Client: The target is tektin, with this sequence: MATLSVKPGRRFSLPDWHSNAELLSANAERRRSASHRVRQEARVLRNETSNQTKWDEQDNKTRLTERISSVNRWKETLDKCLADIDAEIETLAKVR

The starting minibinder is: MKSSNEKIVKTVTRLLEELEKNSEDYRKDVKAIRKEPKKGKSEEASKLIDELIEEGLELRELAVAVYAFISSMEEQLSEEL

Here is the predicted structure of the unmutated complex.
């Protein structure tokens, strides 16, 4: 192991378990805050969709088709996120 | 066009952006761990890896919940066509 950087040690450290443990601990609060924001947005979404009885009467087939296209793009993004998360969990299970 | 449907689209967009950021940050933390030697782990490092696995499972749970909402929306929209 060479010398440590004299700069603040938050950017990227050389691999070792102590540096990685410190990095993981420092980032855990940010990940929890981000997860909280995701949960809040999901709650907002549930509230917005629970009253779909007020579906916009101005919607037509063109608008509905555009929304289905957006849904398809959203699902593709989620499929990739899920696959990535699963792969990383498996990686960690192997390292344990 | 009435704003209620646009509010839903904006909310899903923000939700997916936050989820992508969480997934990317998670991946970066896992990448840092992958560079470590597999042997010689301290007990504290093992505990932090367990915590990171649990955080990944929670993030996965959020992604699945979002997927269920979007799938439900797709079904409703398709029935209206």
């Amino acid at each position: 192991m060479a010398t440590l950087s004299v700069k603040p040690g938050r950017r990227f450290s050389l691999p070792d378990w102590h540096s990685n443990a410190e990095l993981l601990s420092a980032n855990a609060e940010r990940r929890r805050s981000a997860s909280h924001r995701v949960r809040q947005e999901a709650r907002v979404l549930r509230n917005e969709t629970s009253n779909q009885t007020k579906w916009d009467e101005q919607d037509n087939k063109t608008r509905l088709t555009e929304r289905i296209s957006s849904v398809n793009r959203w699902k593709e993004t989620l499929d990739k996120c899920l696959a990535d998360i699963d792969a990383e969990i498996e990686t960690l299970a192997k390292v344990r | 066009m009435k704003s209620s449907n646009e509010k839903i689209v904006k909310t899903v967009t923000r939700l997916l952006e936050e989820l992508e950021k969480n997934s990317e940050d998670y991946r970066k933390d896992v990448k840092a761990i992958r560079k470590e030697p597999k042997k010689g782990k301290s007990e504290e490092a093992s505990k932090l890896i367990d915590e990171l696995i649990e955080e990944g499972l929670e993030l996965r749970e959020l992604a699945v919940a979002v997927y269920a909402f979007i799938s439900s929306m797709e079904e409703q929209l398709s029935e209206e066509l």

Consultant: Every structure here, and every rise, fall or lack of change in binding, is a computational estimate rather than a measurement.

Client: Does the binder's Glu20→Asp/Arg27→Tyr send predicted binding up, down or leave it flat?

Consultant: Sharply down. In the starting binder's first helix, Glu20 rests against target Thr77 and Arg27 against target Glu88. Shortening one and removing the other's charge may spoil that fit, but the mutant has no reliable pose to check.

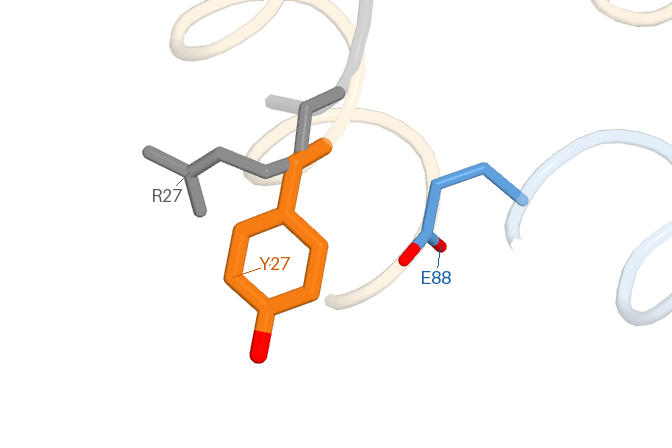
Arg27→Tyr beside target Glu88, with the old side chain gray, the new one orange and target residues blue. Each close-up shows one of several predicted models, with close polar atoms joined by dashes; the text goes by what most predictions agree on, which may be fewer bonds.

Client: Is binding gained or reduced with Gly56→Phe/Arg60→His?

Consultant: Greatly reduced, in the prediction. In the second helix, binder Arg60 forms a salt bridge with target Asp86, while binder Gly56 grazes target Ile85 and Ile89. Histidine probably cannot keep the bridge, and phenylalanine may crowd the helices, though the mutant's placement is uncertain.

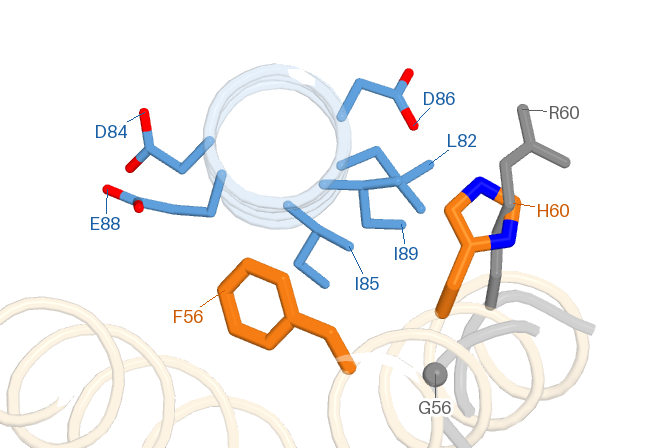
Gly56→Phe/Arg60→His near target Ile85, Asp86 and Ile89.

Client: True or false: Pro37→Glu/Leu62→Gln strengthens binding.

Consultant: False; predicted binding is essentially unchanged. The binder's loop residue Glu37 reaches target Val95, while its Gln62 keeps target Ser35 and Val38 but loses Arg39. The starting design stays the best so far.

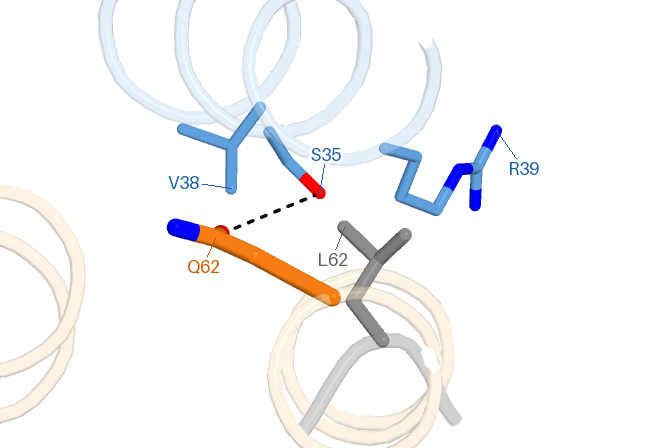
Leu62→Gln with target Ser35, Val38 and Arg39.

Client: Up, down or flat for Ile49→Ala?

Consultant: Down, by the prediction. Binder Ile49 lies against target Leu92 and Arg96, and alanine reaches only Arg96. The small side chain probably leaves hydrophobic Leu92 less well covered.

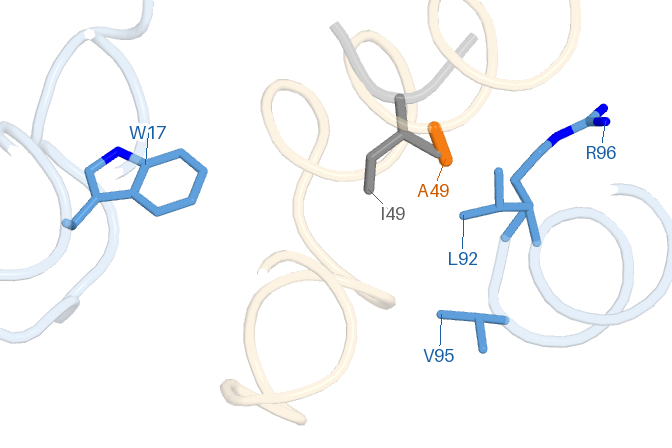
Ile49→Ala near target Leu92 and Arg96.

Client: Is binding gained or reduced with Ile49→Trp/Glu74→Met?

Consultant: Neither; it is predicted to hold level. Binder Trp49 keeps both of isoleucine's partners and hydrogen-bonds to the backbone of target Leu92. Binder Met74 retains target Val71 but gives up the salt bridge to target Lys75. Gain and loss may cancel.

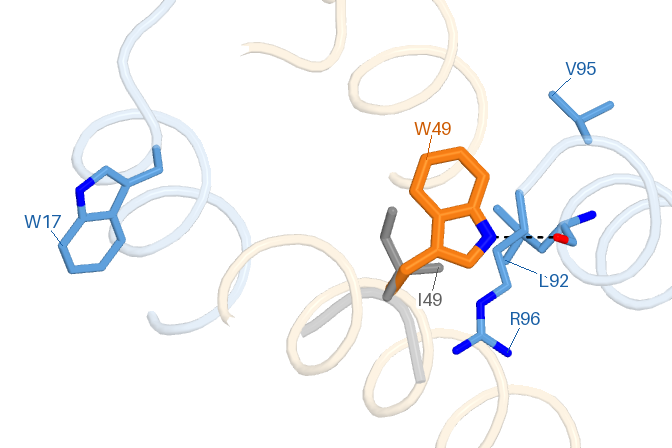
Ile49→Trp near target Leu92 and Arg96.

Client: True or false: Met1→Lys/Tyr26→Leu strengthens binding.

Consultant: False; the estimate hardly moves. The binder's first residue only brushes the target either way, and its Leu26 meets target Glu88 as tyrosine does, so the ring seems dispensable.

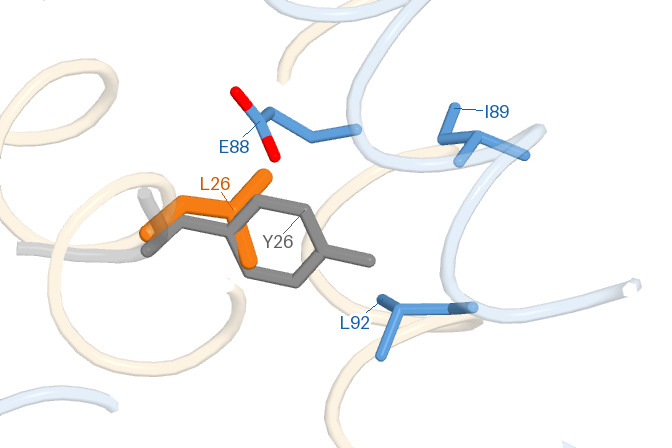
Tyr26→Leu near target Glu88, Ile89 and Leu92.

Client: Up, down or flat for Phe69→His/Met73→Gly?

Consultant: Predicted down. Binder Phe69 sits against target Leu45 and Arg46, and binder Met73 skims target Trp74. Histidine is more polar and glycine tends to loosen helices, but without a dependable pose these are only possible causes.

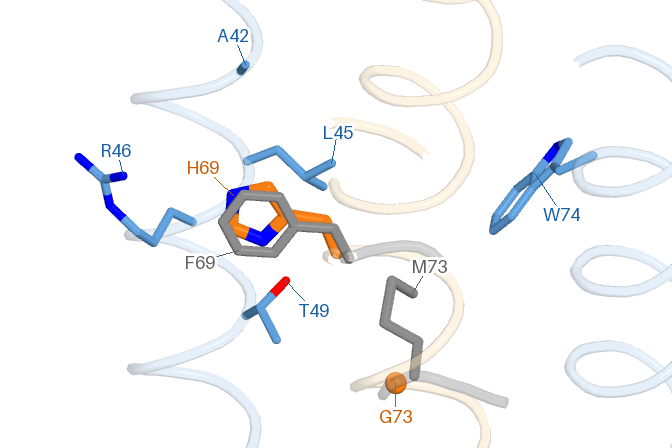
Phe69→His/Met73→Gly with target Leu45, Arg46 and Trp74.

Client: Is binding gained or reduced with Asp29→Asn/Leu57→Phe?

Consultant: Reduced, as modelled. Binder Asn29 keeps aspartate's hydrogen bond to target Asn27 but, being neutral, loses the salt bridge to target Arg31. Binder Phe57 touches target Ile89 as leucine does. The missing charge is a plausible cause, though it isn't isolated.

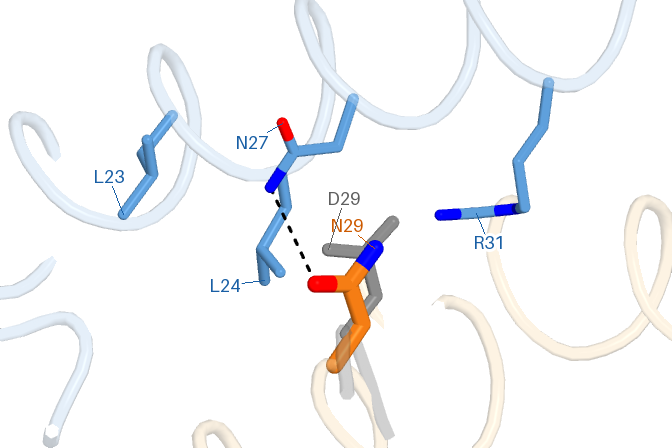
Asp29→Asn with target Leu24, Asn27 and Arg31.

Client: True or false: Ala65→Asp strengthens binding.

Consultant: True; predicted binding improves greatly, making this the best design so far. Ala65, in the binder's second helix, has no steady contact, and aspartate just brushes target Arg46. Elsewhere, binder Thr13 gains a hydrogen bond to target Trp74, and binder Asn22 one to the backbone of target Arg31. Negative charge probably suits the neighboring target Arg39 and Arg46, though so light a contact hardly explains the size of the gain.

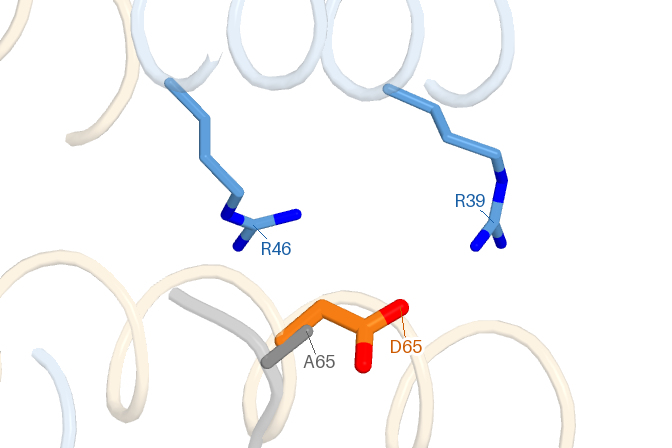
Ala65→Asp with target Arg39 and Arg46.

Client: Up, down or flat for Leu19→Phe/Gln76→Lys on top of that?

Consultant: Up, in the prediction, and both mutations carry forward. Binder Leu19 only grazes target Leu78, whereas phenylalanine settles against Leu78 and Cys81, apparently filling a hydrophobic space. Binder Lys76 stays beside target Trp55 but trades a hydrogen bond with it for one to the backbone of target Thr49. Either could be responsible.

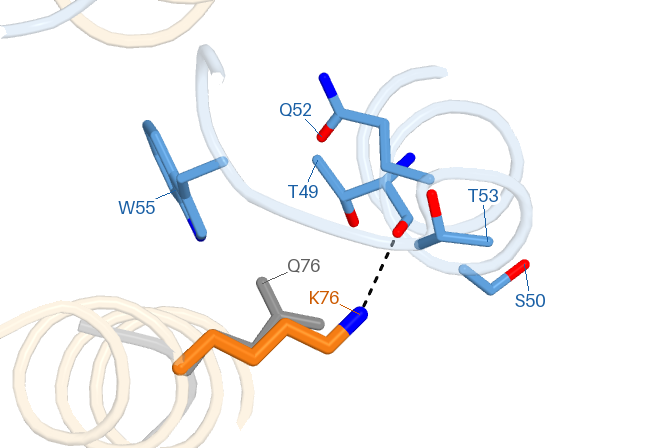
Gln76→Lys with target Thr49 and Trp55.

Client: Is binding gained or reduced with Ile33→Leu/Ile49→Tyr?

Consultant: Neither, by the estimate. Binder Leu33 adds target Phe12 to its contacts with Trp17 and Leu24, and binder Tyr49 keeps target Leu92, Val95 and Arg96. Position 49 again seems to accept a large ring.

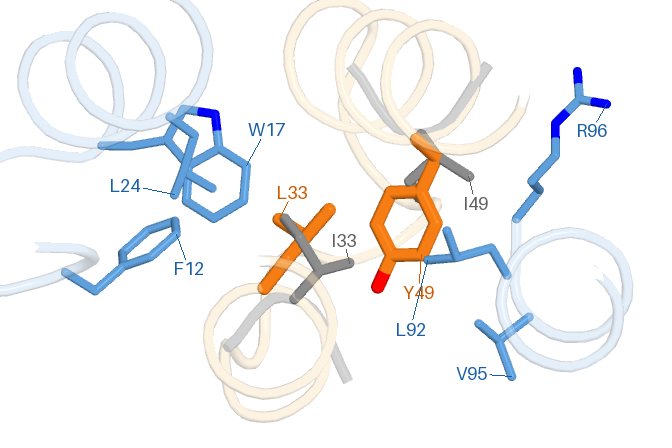
Ile33→Leu/Ile49→Tyr among target Phe12, Trp17, Leu24 and Leu92.

Client: True or false: Ile33→Val/Leu48→Tyr strengthens binding.

Consultant: False; predicted binding stays about the same. Binder Val33 exchanges target Trp17 for Phe12, and binder Tyr48 keeps target Trp17 and Ala21 while losing Leu24. Between them they still cover this hydrophobic patch.

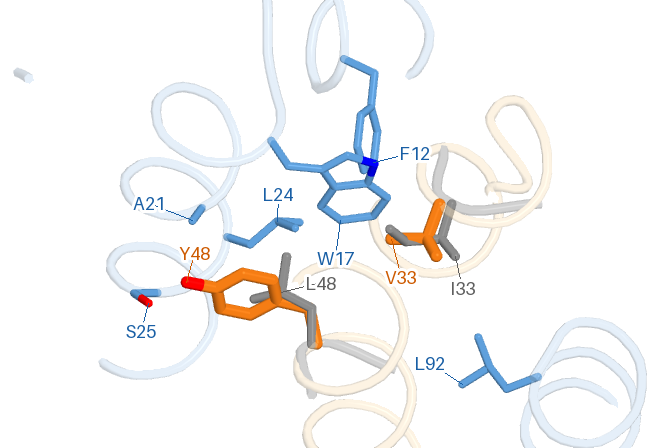
Ile33→Val/Leu48→Tyr among target Phe12, Trp17, Ala21 and Leu24.

Client: Up, down or flat for Thr13→Glu?

Consultant: Flat, as computed. Binder Glu13 leans on target Trp74 without threonine's hydrogen bond, which suggests that bond is not essential.

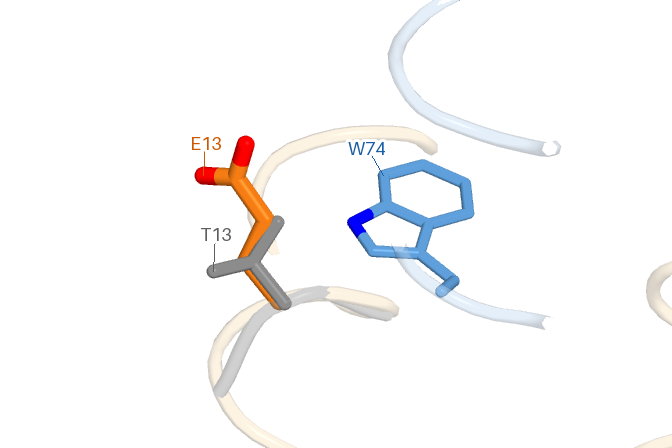
Thr13→Glu beside target Trp74.

Client: Is binding gained or reduced with Glu36→Leu/Leu48→Lys?

Consultant: Neither; no real change is predicted. Leu36, in the binder's loop, keeps target Trp17 and adds Asn20. Binder Lys48 lets go of target Trp17 and Leu24 but hydrogen-bonds to Ser25, perhaps offsetting the lost packing.

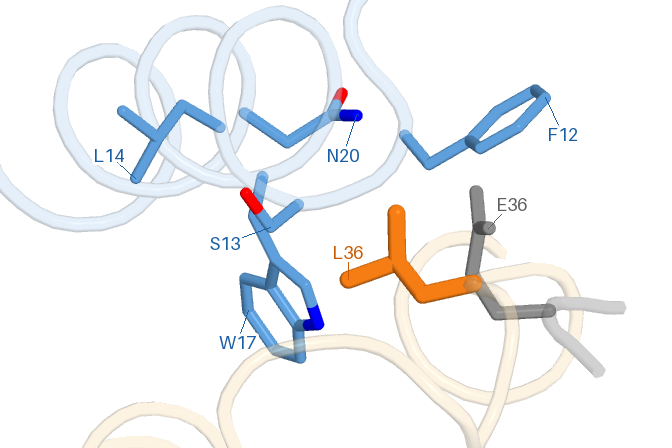
Glu36→Leu near target Trp17 and Asn20.

Client: True or false: Asp29→Leu/Asp50→Trp strengthens binding.

Consultant: False; predicted binding gets much weaker. Binder Leu29 gains contact with target Asn20 and Leu23, but loses the hydrogen bond to Asn27 and the salt bridge to Arg31. Binder Trp50 forfeits the bridge to target Arg96 and finds no steady partner. Hydrophobic bulk seems a poor substitute for these charge pairs.

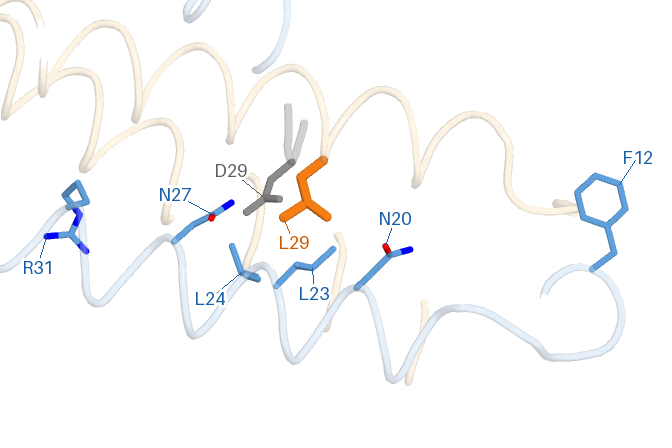
Asp29→Leu with target Asn20, Leu23, Asn27 and Arg31.

Client: Up, down or flat for Asn5→Gly/Leu52→Tyr?

Consultant: Predicted up, and both mutations join the best design so far. Binder Tyr52 leaves leucine's partner, target Leu92, to lie against target Leu24 and Ala28, hydrogen-bonding to Leu24's backbone and to Arg31. Binder Gly5 sheds most of asparagine's contacts, including a hydrogen bond to target Asp59. Tyrosine's combination of ring and hydroxyl looks the likelier contributor, but neither mutation appears alone.

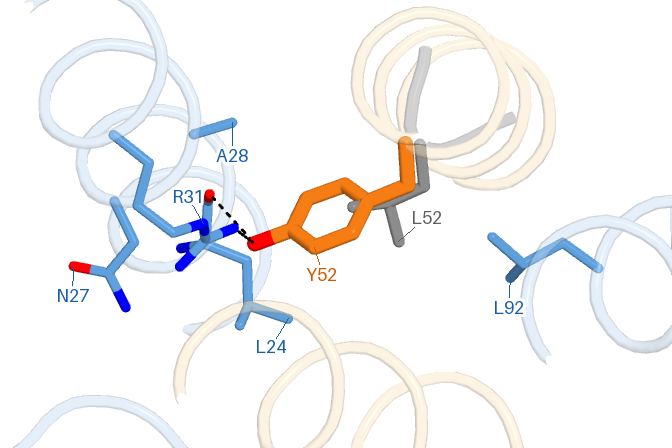
Leu52→Tyr with target Leu24, Ala28, Arg31 and Leu92.

Client: Is binding gained or reduced with Glu44→Ser/Leu77→Thr?

Consultant: Reduced, in the prediction. Binder Glu44 touches target Trp17, His18 and Ala21 and hydrogen-bonds to His18; serine keeps none of this. Binder Thr77 gains target Leu64 and a hydrogen bond to Arg67, but loses Trp55. Shorter side chains may loosen both ends of the second helix.

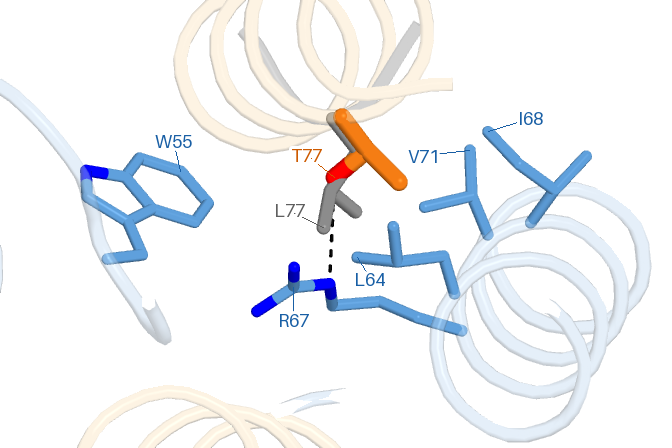
Leu77→Thr with target Trp55, Leu64, Arg67 and Ile68.

Client: True or false: Met1→Gln/Phe19→Asp strengthens binding.

Consultant: False; predicted binding falls steeply. Binder Asp19 abandons target Leu78 and Cys81, forming a salt bridge with target Arg31 but also approaching the like-charged Glu88. Binder Gln1 loses methionine's contact with target Arg63. Replacing a hydrophobic ring with a charge is probably the larger problem.

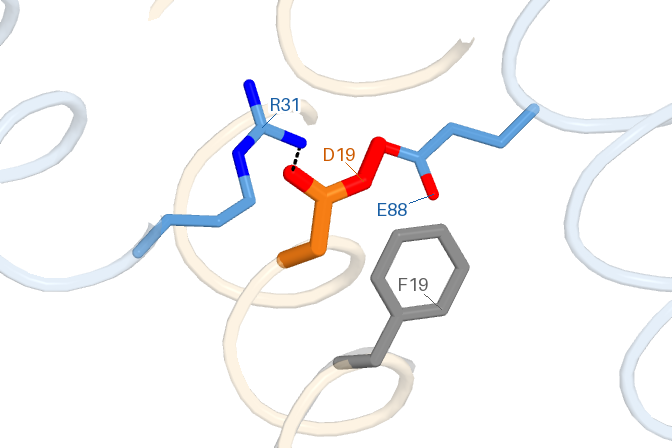
Phe19→Asp with target Arg31 and Glu88, the old binder laid onto the new pose.

Client: Up, down or flat for Ala32→Trp/Leu77→Ala?

Consultant: Down, by the estimate. Binder Trp32 extends alanine's contact with target Phe12 to Trp17, Asn20 and Leu24. Binder Ala77, however, loses target Arg67 and Ile68 and only skims Trp55. Both designs that shrink Leu77 fare worse, suggesting its bulk matters, though each has a second mutation.

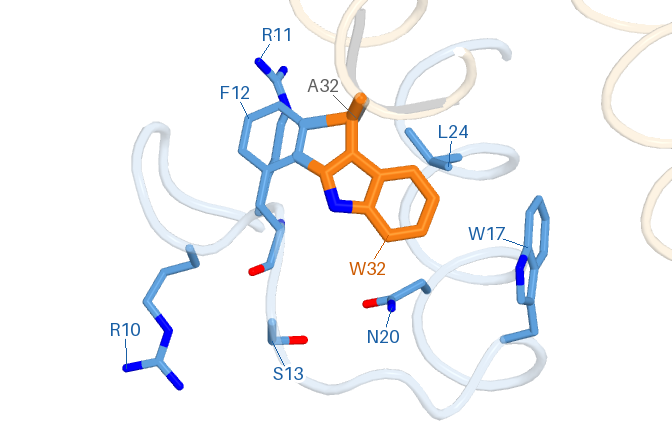
Ala32→Trp among target Phe12, Trp17, Asn20 and Leu24.

Client: Which design is best overall?

Consultant: The one carrying Asn5→Gly/Leu19→Phe/Leu52→Tyr/Ala65→Asp/Gln76→Lys. Its predicted binding is far better than the starting design's, and its interface is modelled with confidence.

Its sequence is: MKSSGEKIVKTVTRLLEEFEKNSEDYRKDVKAIRKEPKKGKSEEASKLIDEYIEEGLELRELAVDVYAFISSMEEKLSEEL

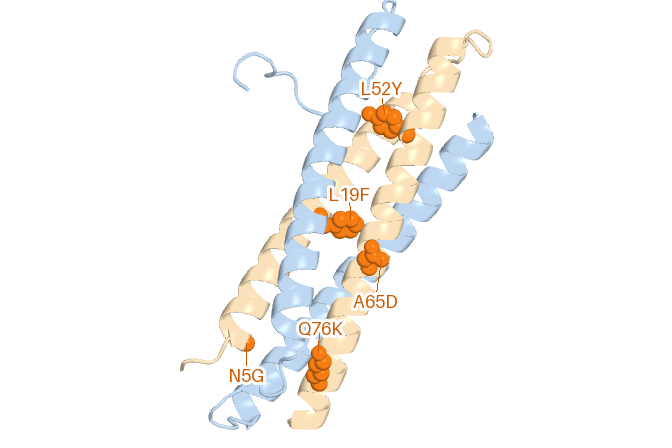
The final complex, with the target pale blue, the binder pale orange and side chains that differ from the start as orange spheres.

Client: What does this target want from a binder?

Consultant: The predictions favor acidic side chains facing its arginines. Binder Asp65 is the clearest case, and in the final model it forms a salt bridge with target Arg39. Binder Asp29 and Asp50 pair with target Arg31 and Arg96, while binder Arg60 supplies the opposite charge for target Asp86.

They also favor substantial hydrophobic side chains: binder Phe19 against target Leu78 and Cys81, isoleucine or a large ring at binder position 49 against target Leu92, binder Phe69 against target Leu45, and binder Leu77 against target Trp55 and Ile68. Binder Tyr52 adds packing and hydrogen bonds around target Leu24 and Arg31, while binder positions 13, 26, 33 and 48 appear more forgiving.

The predictions argue against removing those charge pairs, shrinking binder residues 49 or 77, or putting an acid at 19. Of these mutations, only those at 65 and 49 are seen alone, so the other preferences are less certain.